Biochemist: What is the target, and how does the starting design sit on it?

The target, a YbaB/EbfC DNA-binding family protein from Micromonosporaceae: MRAFENQEEVLALIERVRARNQHDTARLESYLAEAGALTGEGFSEDGSVRAEVDEDGLVSRLDIPDSALRRGAHLAEMIMVAIREAQADRALRLTELGQGINGERTAERVRDAIPEHTRDRIAERRRGDGRG

The starting nanobody: QVQLVESGGGLVQAGGSLRLSCAASGATSSLYQITWFRQAPGKEREFVAAVRWSDGRTTYLPSVKGRFTISRDNAKNTVYLQMSSLKPEDTAVYYCGGRDRNGPSYGSLYQYWGQGTQVTVSS

Modelled complex:
């Protein structure tokens, strides 16, 4: 009697663990699919050059207005600033999506790897000017 | 403000097909992405597919890739989810969520949600 009751309790525990593992796997797969849809955008310091990075973190678009072409030697710097900001934007969105799945240490490491100035520009842009 | 309304759900036999619609109205110029989620009773909400509003780039949950197709019609401001080879496991309430390019830097990634549409796949 005792051995059979202990076996039934163990089997029930194993089934609960299996169900939890299936749930966690599905949750992770859903998170990874959603993360695969995340892109980022960034701007040069004056806001004129825009860059976009795709779901792999690679540059997928550059918007360079005619006025920026007149900057000459500074254009390359403007493009690189926009690209780095786009990459940082995507990285920050990934940490936001991963809350509750990724450890808090991972989120801190991502934030610490991004210059404070860049984080501030992204936060300001996301907040908008309050006018839509 | 953007409003999203889902439609097209219903009862269908396994192996069958349905097309869900997510109609967007209001201030849609800042929409960046429309995403389909689903939630079955007792389960957490699950990402299904997303389409980027500007260029139509798509992403899918692996278990639906090849069976589901997400698309958009800019003239109608509507996103579709074409579902084929439906299985009982696809039974859920399907929601569309909208991601705004200019949304606040805090809070959810999705600023707009529809009411959901029920999909039931019988064996």
């Amino acid at each position: 009697m005792r051995a059979f009751e202990n076996q039934e309790e163990v089997l029930a525990l194993i089934e609960r663990v299996r169900a939890r593992n299936q749930h966690d796997t599905a949750r992770l797969e859903s998170y990874l699919a959603e993360a695969g849809a995340l892109t980022g955008e960034g701007f040069s310091e004056d806001g004129s050059v825009r860059a976009e990075v795709d779901e792999d973190g690679l540059v997928s678009r550059l918007d360079i207005p005619d006025s920026a072409l007149r900057r000459g030697a500074h254009l390359a710097e403007m493009i690189m600033v926009a690209i780095r900001e786009a990459q940082a934007d995507r990285a920050l969105r990934l940490t936001e999506l991963g809350q509750g799945i990724n450890g808090e240490r991972t989120a801190e490491r991502v934030r610490d790897a991004i210059p404070e100035h860049t984080r501030d520009r992204i936060a300001e842009r996301r907040r908008g000017d309050g006018r839509g | 403000q953007v409003q999203l309304v889902e439609s097209g759900g219903g009862l269908v036999q396994a192996g069958g097909s349905l097309r869900l619609s997510c109609a967007a109205s209001g201030a849609t110029s800042s929409l960046y992405q429309i995403t389909w989620f689903r939630q079955a009773p007792g389960k957490e909400r699950e990402f299904v597919a997303a389409v980027r509003w500007s260029d139509g780039r798509t992403t899918y949950l692996p278990s639906v890739k090849g069976r589901f197709t997400i698309s958009r019609d800019n003239a109608k401001n509507t996103v579709y989810l074409q579902m084929s080879s439906l299985k009982p496991e696809d039974t859920a309430v399907y929601y569309c969520g909208g991601r705004d390019r200019n949304g606040p830097s805090y809070g959810s990634l999705y600023q707009y949600w529809g009411q959901g549409t029920q999909v039931t796949v019988s064996s």

Structural biologist: Every structure and outcome here is computed, with no measured affinity behind it. Numbering runs sequentially along each chain, without an antibody scheme.

The binder's framework lies along a target helix, with Phe37, Phe47, Thr59 and Leu61 covering the stretch from Ser30 to Ala37. Binder Tyr32, in CDR1, hydrogen bonds to the target's Thr39 and Glu52. Salt bridges join binder Glu44, Arg52, Arg57 and Arg101 to target Arg27, Glu52, Glu55 and Glu41, respectively.

Biochemist: What does S105D, in CDR3, do?

Structural biologist: It ranks lower than the starting design. Binder Ser105 only grazes the target's Glu96, Ala123, Arg126 and Arg127. Aspartate might seem to suit those arginines, but the mutant has no reliable pose, so contacts cannot explain the result.

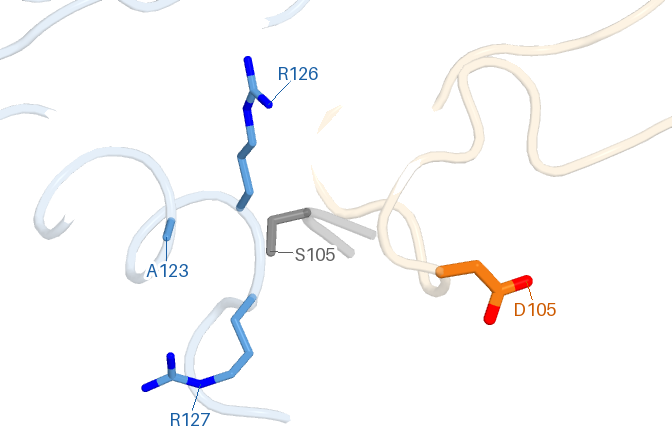
S105D laid onto the earlier pose near target Ala123, Arg126 and Arg127, with the old side chain gray, the new one orange and target residues blue. In every panel, a dashed line is a polar contact in that particular model; a bond that most other predictions lack is treated as absent in the text.

Biochemist: And the same charge next door, P104D?

Structural biologist: This mutant underperforms in silico. Binder Pro104 just brushes target Arg126, and the aspartate version cannot be placed with confidence. Proline restricts the backbone, so replacing it may loosen CDR3.

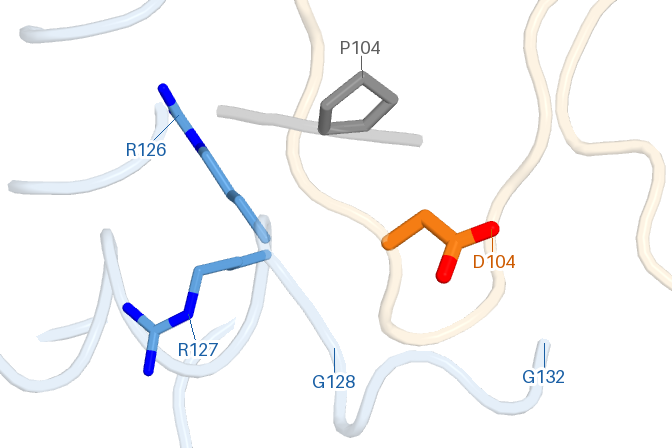
P104D laid onto the earlier pose near target Arg126, Arg127 and Gly128.

Biochemist: What about a neutral side chain, S105N?

Structural biologist: It is predicted to bind more weakly. Serine's light contacts again give way to an uncertain pose. Since asparagine and aspartate both rank below serine, size or backbone preference may matter more than charge.

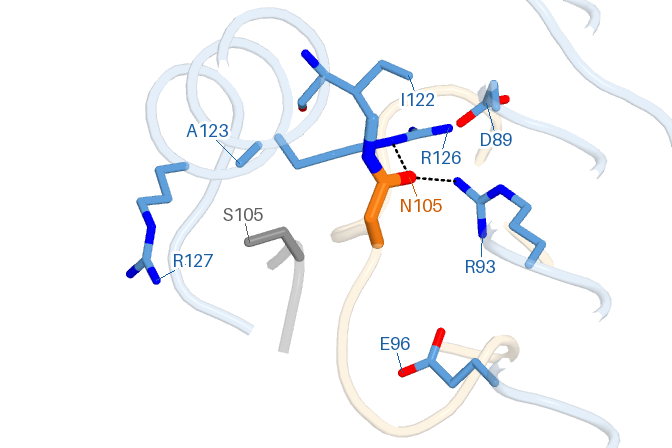
S105N with target Arg93, Glu96, Arg126 and Arg127.

Biochemist: How does L109Y, further along CDR3, fare?

Structural biologist: It ranks far higher and becomes the running best. Binder Leu109 rests against target Leu97. In a shifted pose, Tyr109 lies against Leu38, Thr39 and Arg93, hydrogen bonding to Thr39 and to the backbone of Ala37 and Thr39. A ring tipped with a hydroxyl plausibly suits this patch by offering both packing surface and a polar partner.

The shift also brings binder Phe47 onto target Ala37 and pairs binder Arg57 with target Asp56. In exchange, binder Tyr32 loses its hydrogen bonds and binder Arg52 its salt bridge to target Glu52.

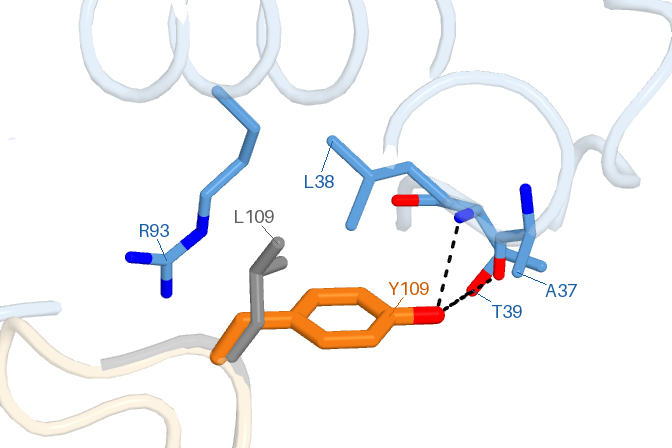
L109Y with target Ala37, Leu38, Thr39 and Arg93, the earlier binder laid onto the mutant's pose.

Biochemist: With Tyr109 in place, what does G107A do?

Structural biologist: The mutant underperforms the running best in silico. Binder Gly107, in CDR3, uses its backbone to hydrogen bond with target Arg93 and the backbone of Arg126. Alanine keeps no stable contact. Its methyl group may prevent the close approach or backbone angles that glycine allows.

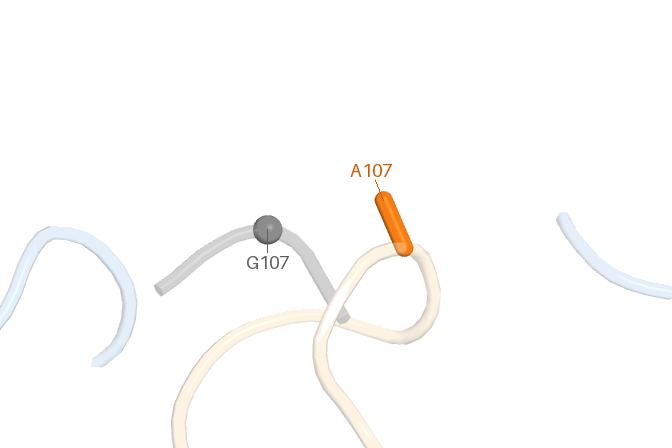
G107A with the earlier binder laid onto the mutant's pose and no target residue near enough to draw.

Biochemist: And a larger ring beside it, Y106W?

Structural biologist: That ranks lower. Binder Tyr106 only skims target Arg126, whereas tryptophan packs against it, but binder Arg101 stops packing against target Glu52. The extra bulk may buy a local contact at the expense of the loop's fit elsewhere.

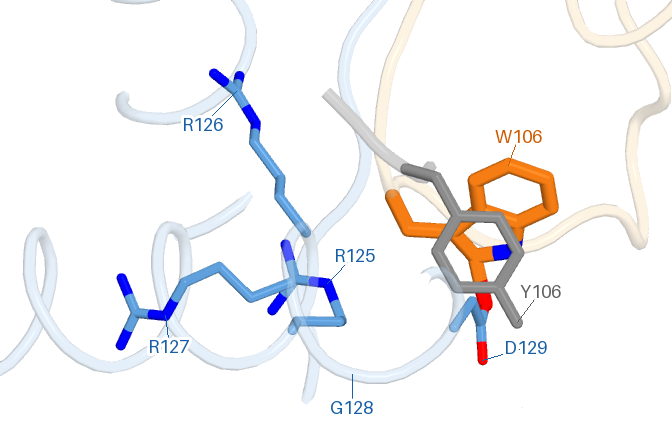
Y106W with target Arg125, Arg126, Arg127 and Gly128.

Biochemist: What happens with R57K, in CDR2?

Structural biologist: It is predicted to bind more tightly, so Lys57 joins Tyr109 in the running best. Binder Arg57 forms salt bridges with target Glu55 and Asp56. Lysine keeps the Glu55 bridge, packs against that residue and hydrogen bonds to the backbone of target Gly36. Its smaller charged tip may fit better between helix and loop.

Elsewhere, binder Tyr32 regains its hydrogen bond to target Thr39 and settles against Glu52. Binder Gln33 now bonds to the backbone of target Ala37, which Tyr109 releases. These adjustments may contribute too.

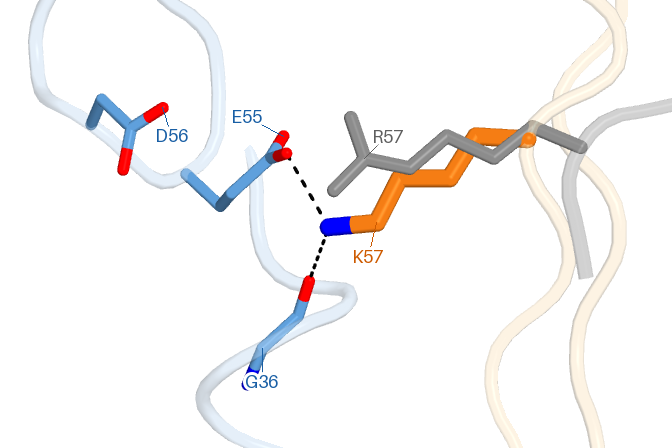
R57K with target Gly36, Glu55 and Asp56.

Biochemist: Back in CDR3, how about Y106I?

Structural biologist: It underperforms in silico. In the running best, binder Tyr106 rests on target Gly128. Isoleucine instead makes a backbone hydrogen bond to target Arg93, while binder Gly107 loses its backbone pairing with Arg126. With both tryptophan and isoleucine ranking lower, tyrosine's shape may be what keeps this loop seated.

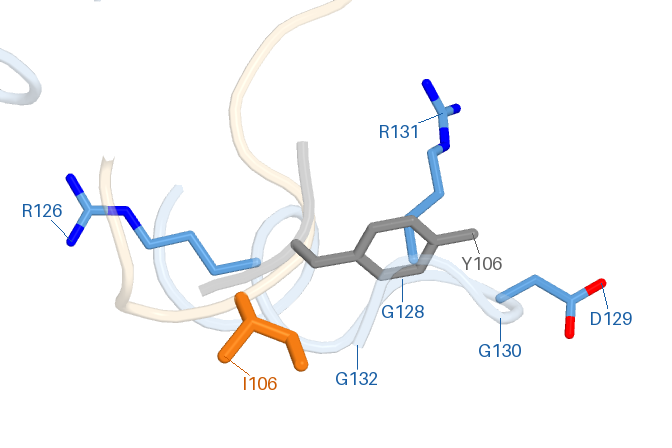
Y106I with target Arg126, Gly128 and Asp129.

Biochemist: What does Y32G do in CDR1?

Structural biologist: The prediction is weaker binding. Binder Tyr32 hydrogen bonds to target Thr39 and leans on Glu52, and glycine holds neither. The binder also loses the Gln33 bond to target Ala37 and a salt bridge from Arg99 to target Glu41. New hydrogen bonds, including binder Tyr110 to target Glu34, apparently do not compensate.

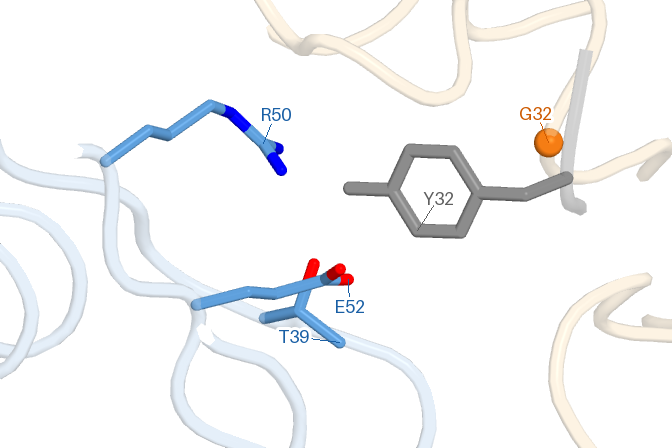
Y32G with target Thr39, Arg50 and Glu52.

Biochemist: And G107A again, now alongside Lys57?

Structural biologist: Here it ranks far lower. Alanine packs against target Arg126, but glycine's backbone bonds to Arg93 and Arg126 are gone, as are those from binder Tyr32 to target Thr39 and binder Gln33 to target Ala37. Losing the same backbone bonds in both backgrounds suggests that this position needs glycine.

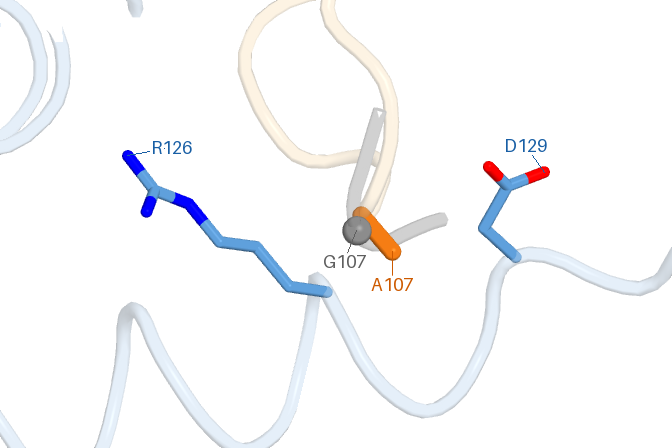
G107A with target Arg126 and Asp129.

Biochemist: What about T59S, in CDR2?

Structural biologist: This one ranks lower. Binder Thr59 packs against Ala33 on the target helix, while serine only brushes Ala33, Gly36 and Ala37. Threonine's methyl group probably fills the space over these small residues.

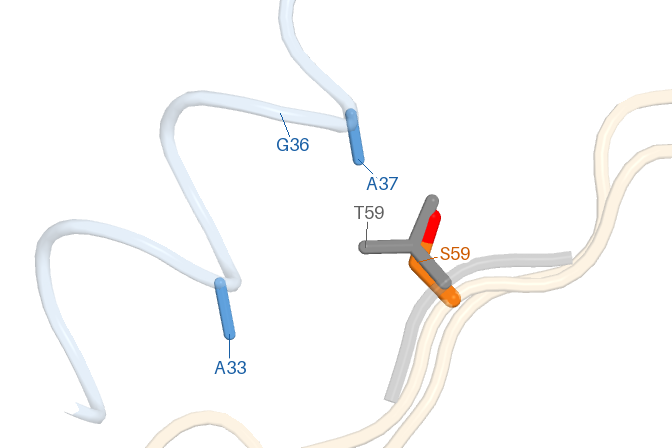
T59S with target Ala33, Gly36 and Ala37.

Biochemist: How does a positive charge in CDR1 fare, with Y32R?

Structural biologist: It is predicted to bind much more weakly. Arginine gives up tyrosine's hydrogen bond to target Thr39 and forms a salt bridge with Glu52, but sits near the target's positive Arg50. Binder Arg101 loses its own bridge to that glutamate, and the Gln33 and Arg99 links break again. The new charge may simply compete for a partner already taken.

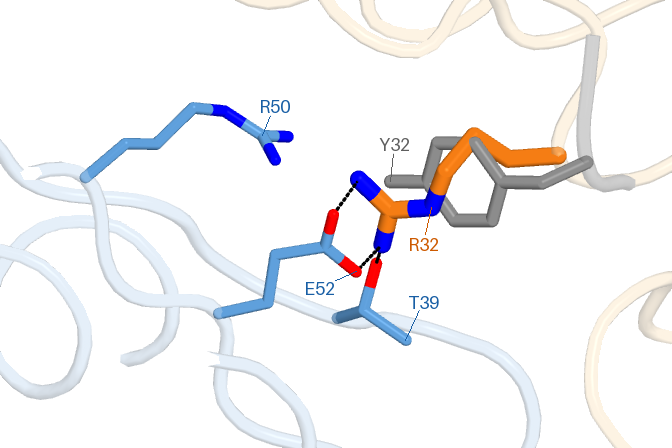
Y32R with target Thr39, Arg50 and Glu52.

Biochemist: And a hydrophobic residue there, Y32I?

Structural biologist: It underperforms by a wide margin in silico. Isoleucine hardly reaches target Glu52 and has no hydroxyl for Thr39. Like glycine and arginine, it costs the binder the Gln33 and Arg99 links, so tyrosine may help position its neighbors. The contacts do not clearly explain why glycine suffers least.

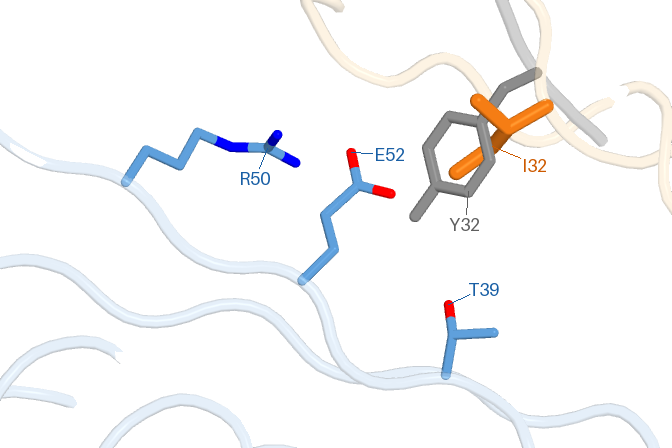
Y32I with target Thr39, Arg50 and Glu52.

Biochemist: What does Y109G do?

Structural biologist: The mutant ranks far below the running best. Binder Tyr109's packing against target Leu38, Thr39 and Arg93 and its hydrogen bonds to Thr39 shrink to a faint touch on Arg93. Binder Tyr106 gains packing on target Arg126 and Arg127, apparently a poor substitute. Together with the leucine comparison, this points to Tyr109 as an anchor.

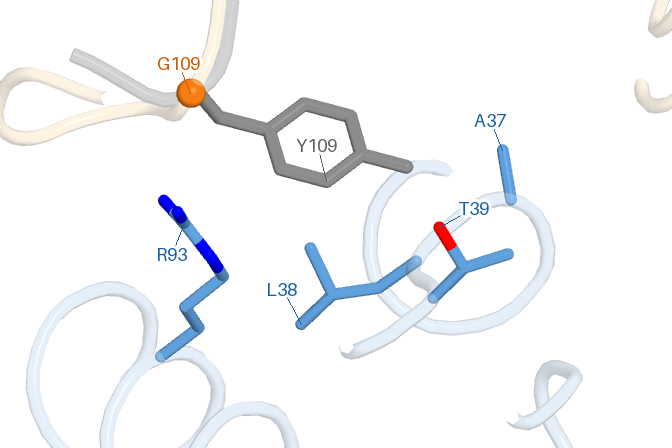
Y109G with target Ala37, Leu38, Thr39 and Arg93.

Biochemist: And P104G?

Structural biologist: Much weaker binding is predicted. Binder Pro104 has no lasting target contact in the running best, and glycine only grazes target Arg93 and Arg126. Yet binder Tyr32, Gln33 and Arg99 lose their links to target Thr39, Ala37 and Glu41. As with aspartate, the likely cost is the loss of proline's hold on the loop's shape.

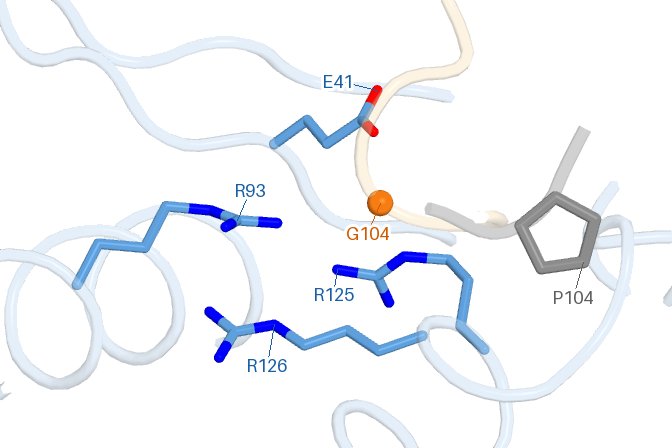
P104G with target Glu41, Arg93, Arg125 and Arg126, the earlier binder laid onto the mutant's pose.

Biochemist: Which design comes out best overall?

Structural biologist: R57K/L109Y, which ranks far higher than the start. Its modelled interface is moderately confident.

Its sequence: QVQLVESGGGLVQAGGSLRLSCAASGATSSLYQITWFRQAPGKEREFVAAVRWSDGKTTYLPSVKGRFTISRDNAKNTVYLQMSSLKPEDTAVYYCGGRDRNGPSYGSYYQYWGQGTQVTVSS

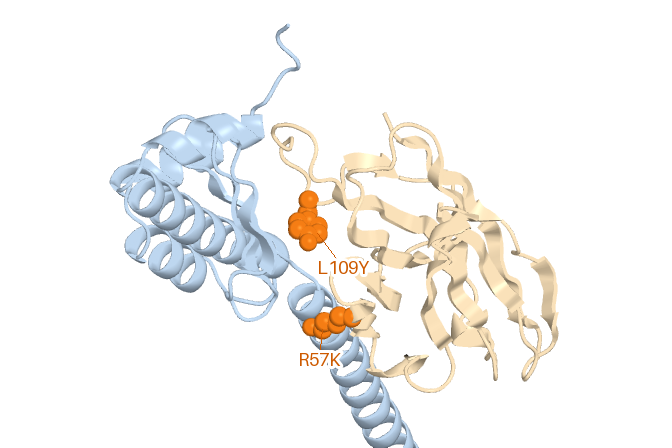
The whole final complex, with the target pale blue, the binder pale orange and side chains that differ from the start as orange spheres.

Biochemist: So what does this target want from a binder?

Structural biologist: The predictions favor tyrosines at binder positions 109 and 32, each combining ring packing with hydrogen bonding to target Thr39. They prefer lysine to arginine at 57, between target Gly36 and Glu55, and threonine to serine at 59, over target Ala33. Binder Phe37, Phe47 and Leu61 cover the helix, and Arg99 and Arg101 pair with target Glu41 and Glu52, though no mutant tests these directly.

In CDR3, the predictions favor keeping Pro104, Ser105, Tyr106 and Gly107, probably to preserve the shape that presents the binder's backbone to target Arg93 and Arg126. They argue against aspartate at 104 or 105 despite the nearby target arginines, against even a methyl group at 107, against another positive charge beside target Arg50, and against giving up either tyrosine that holds target Thr39.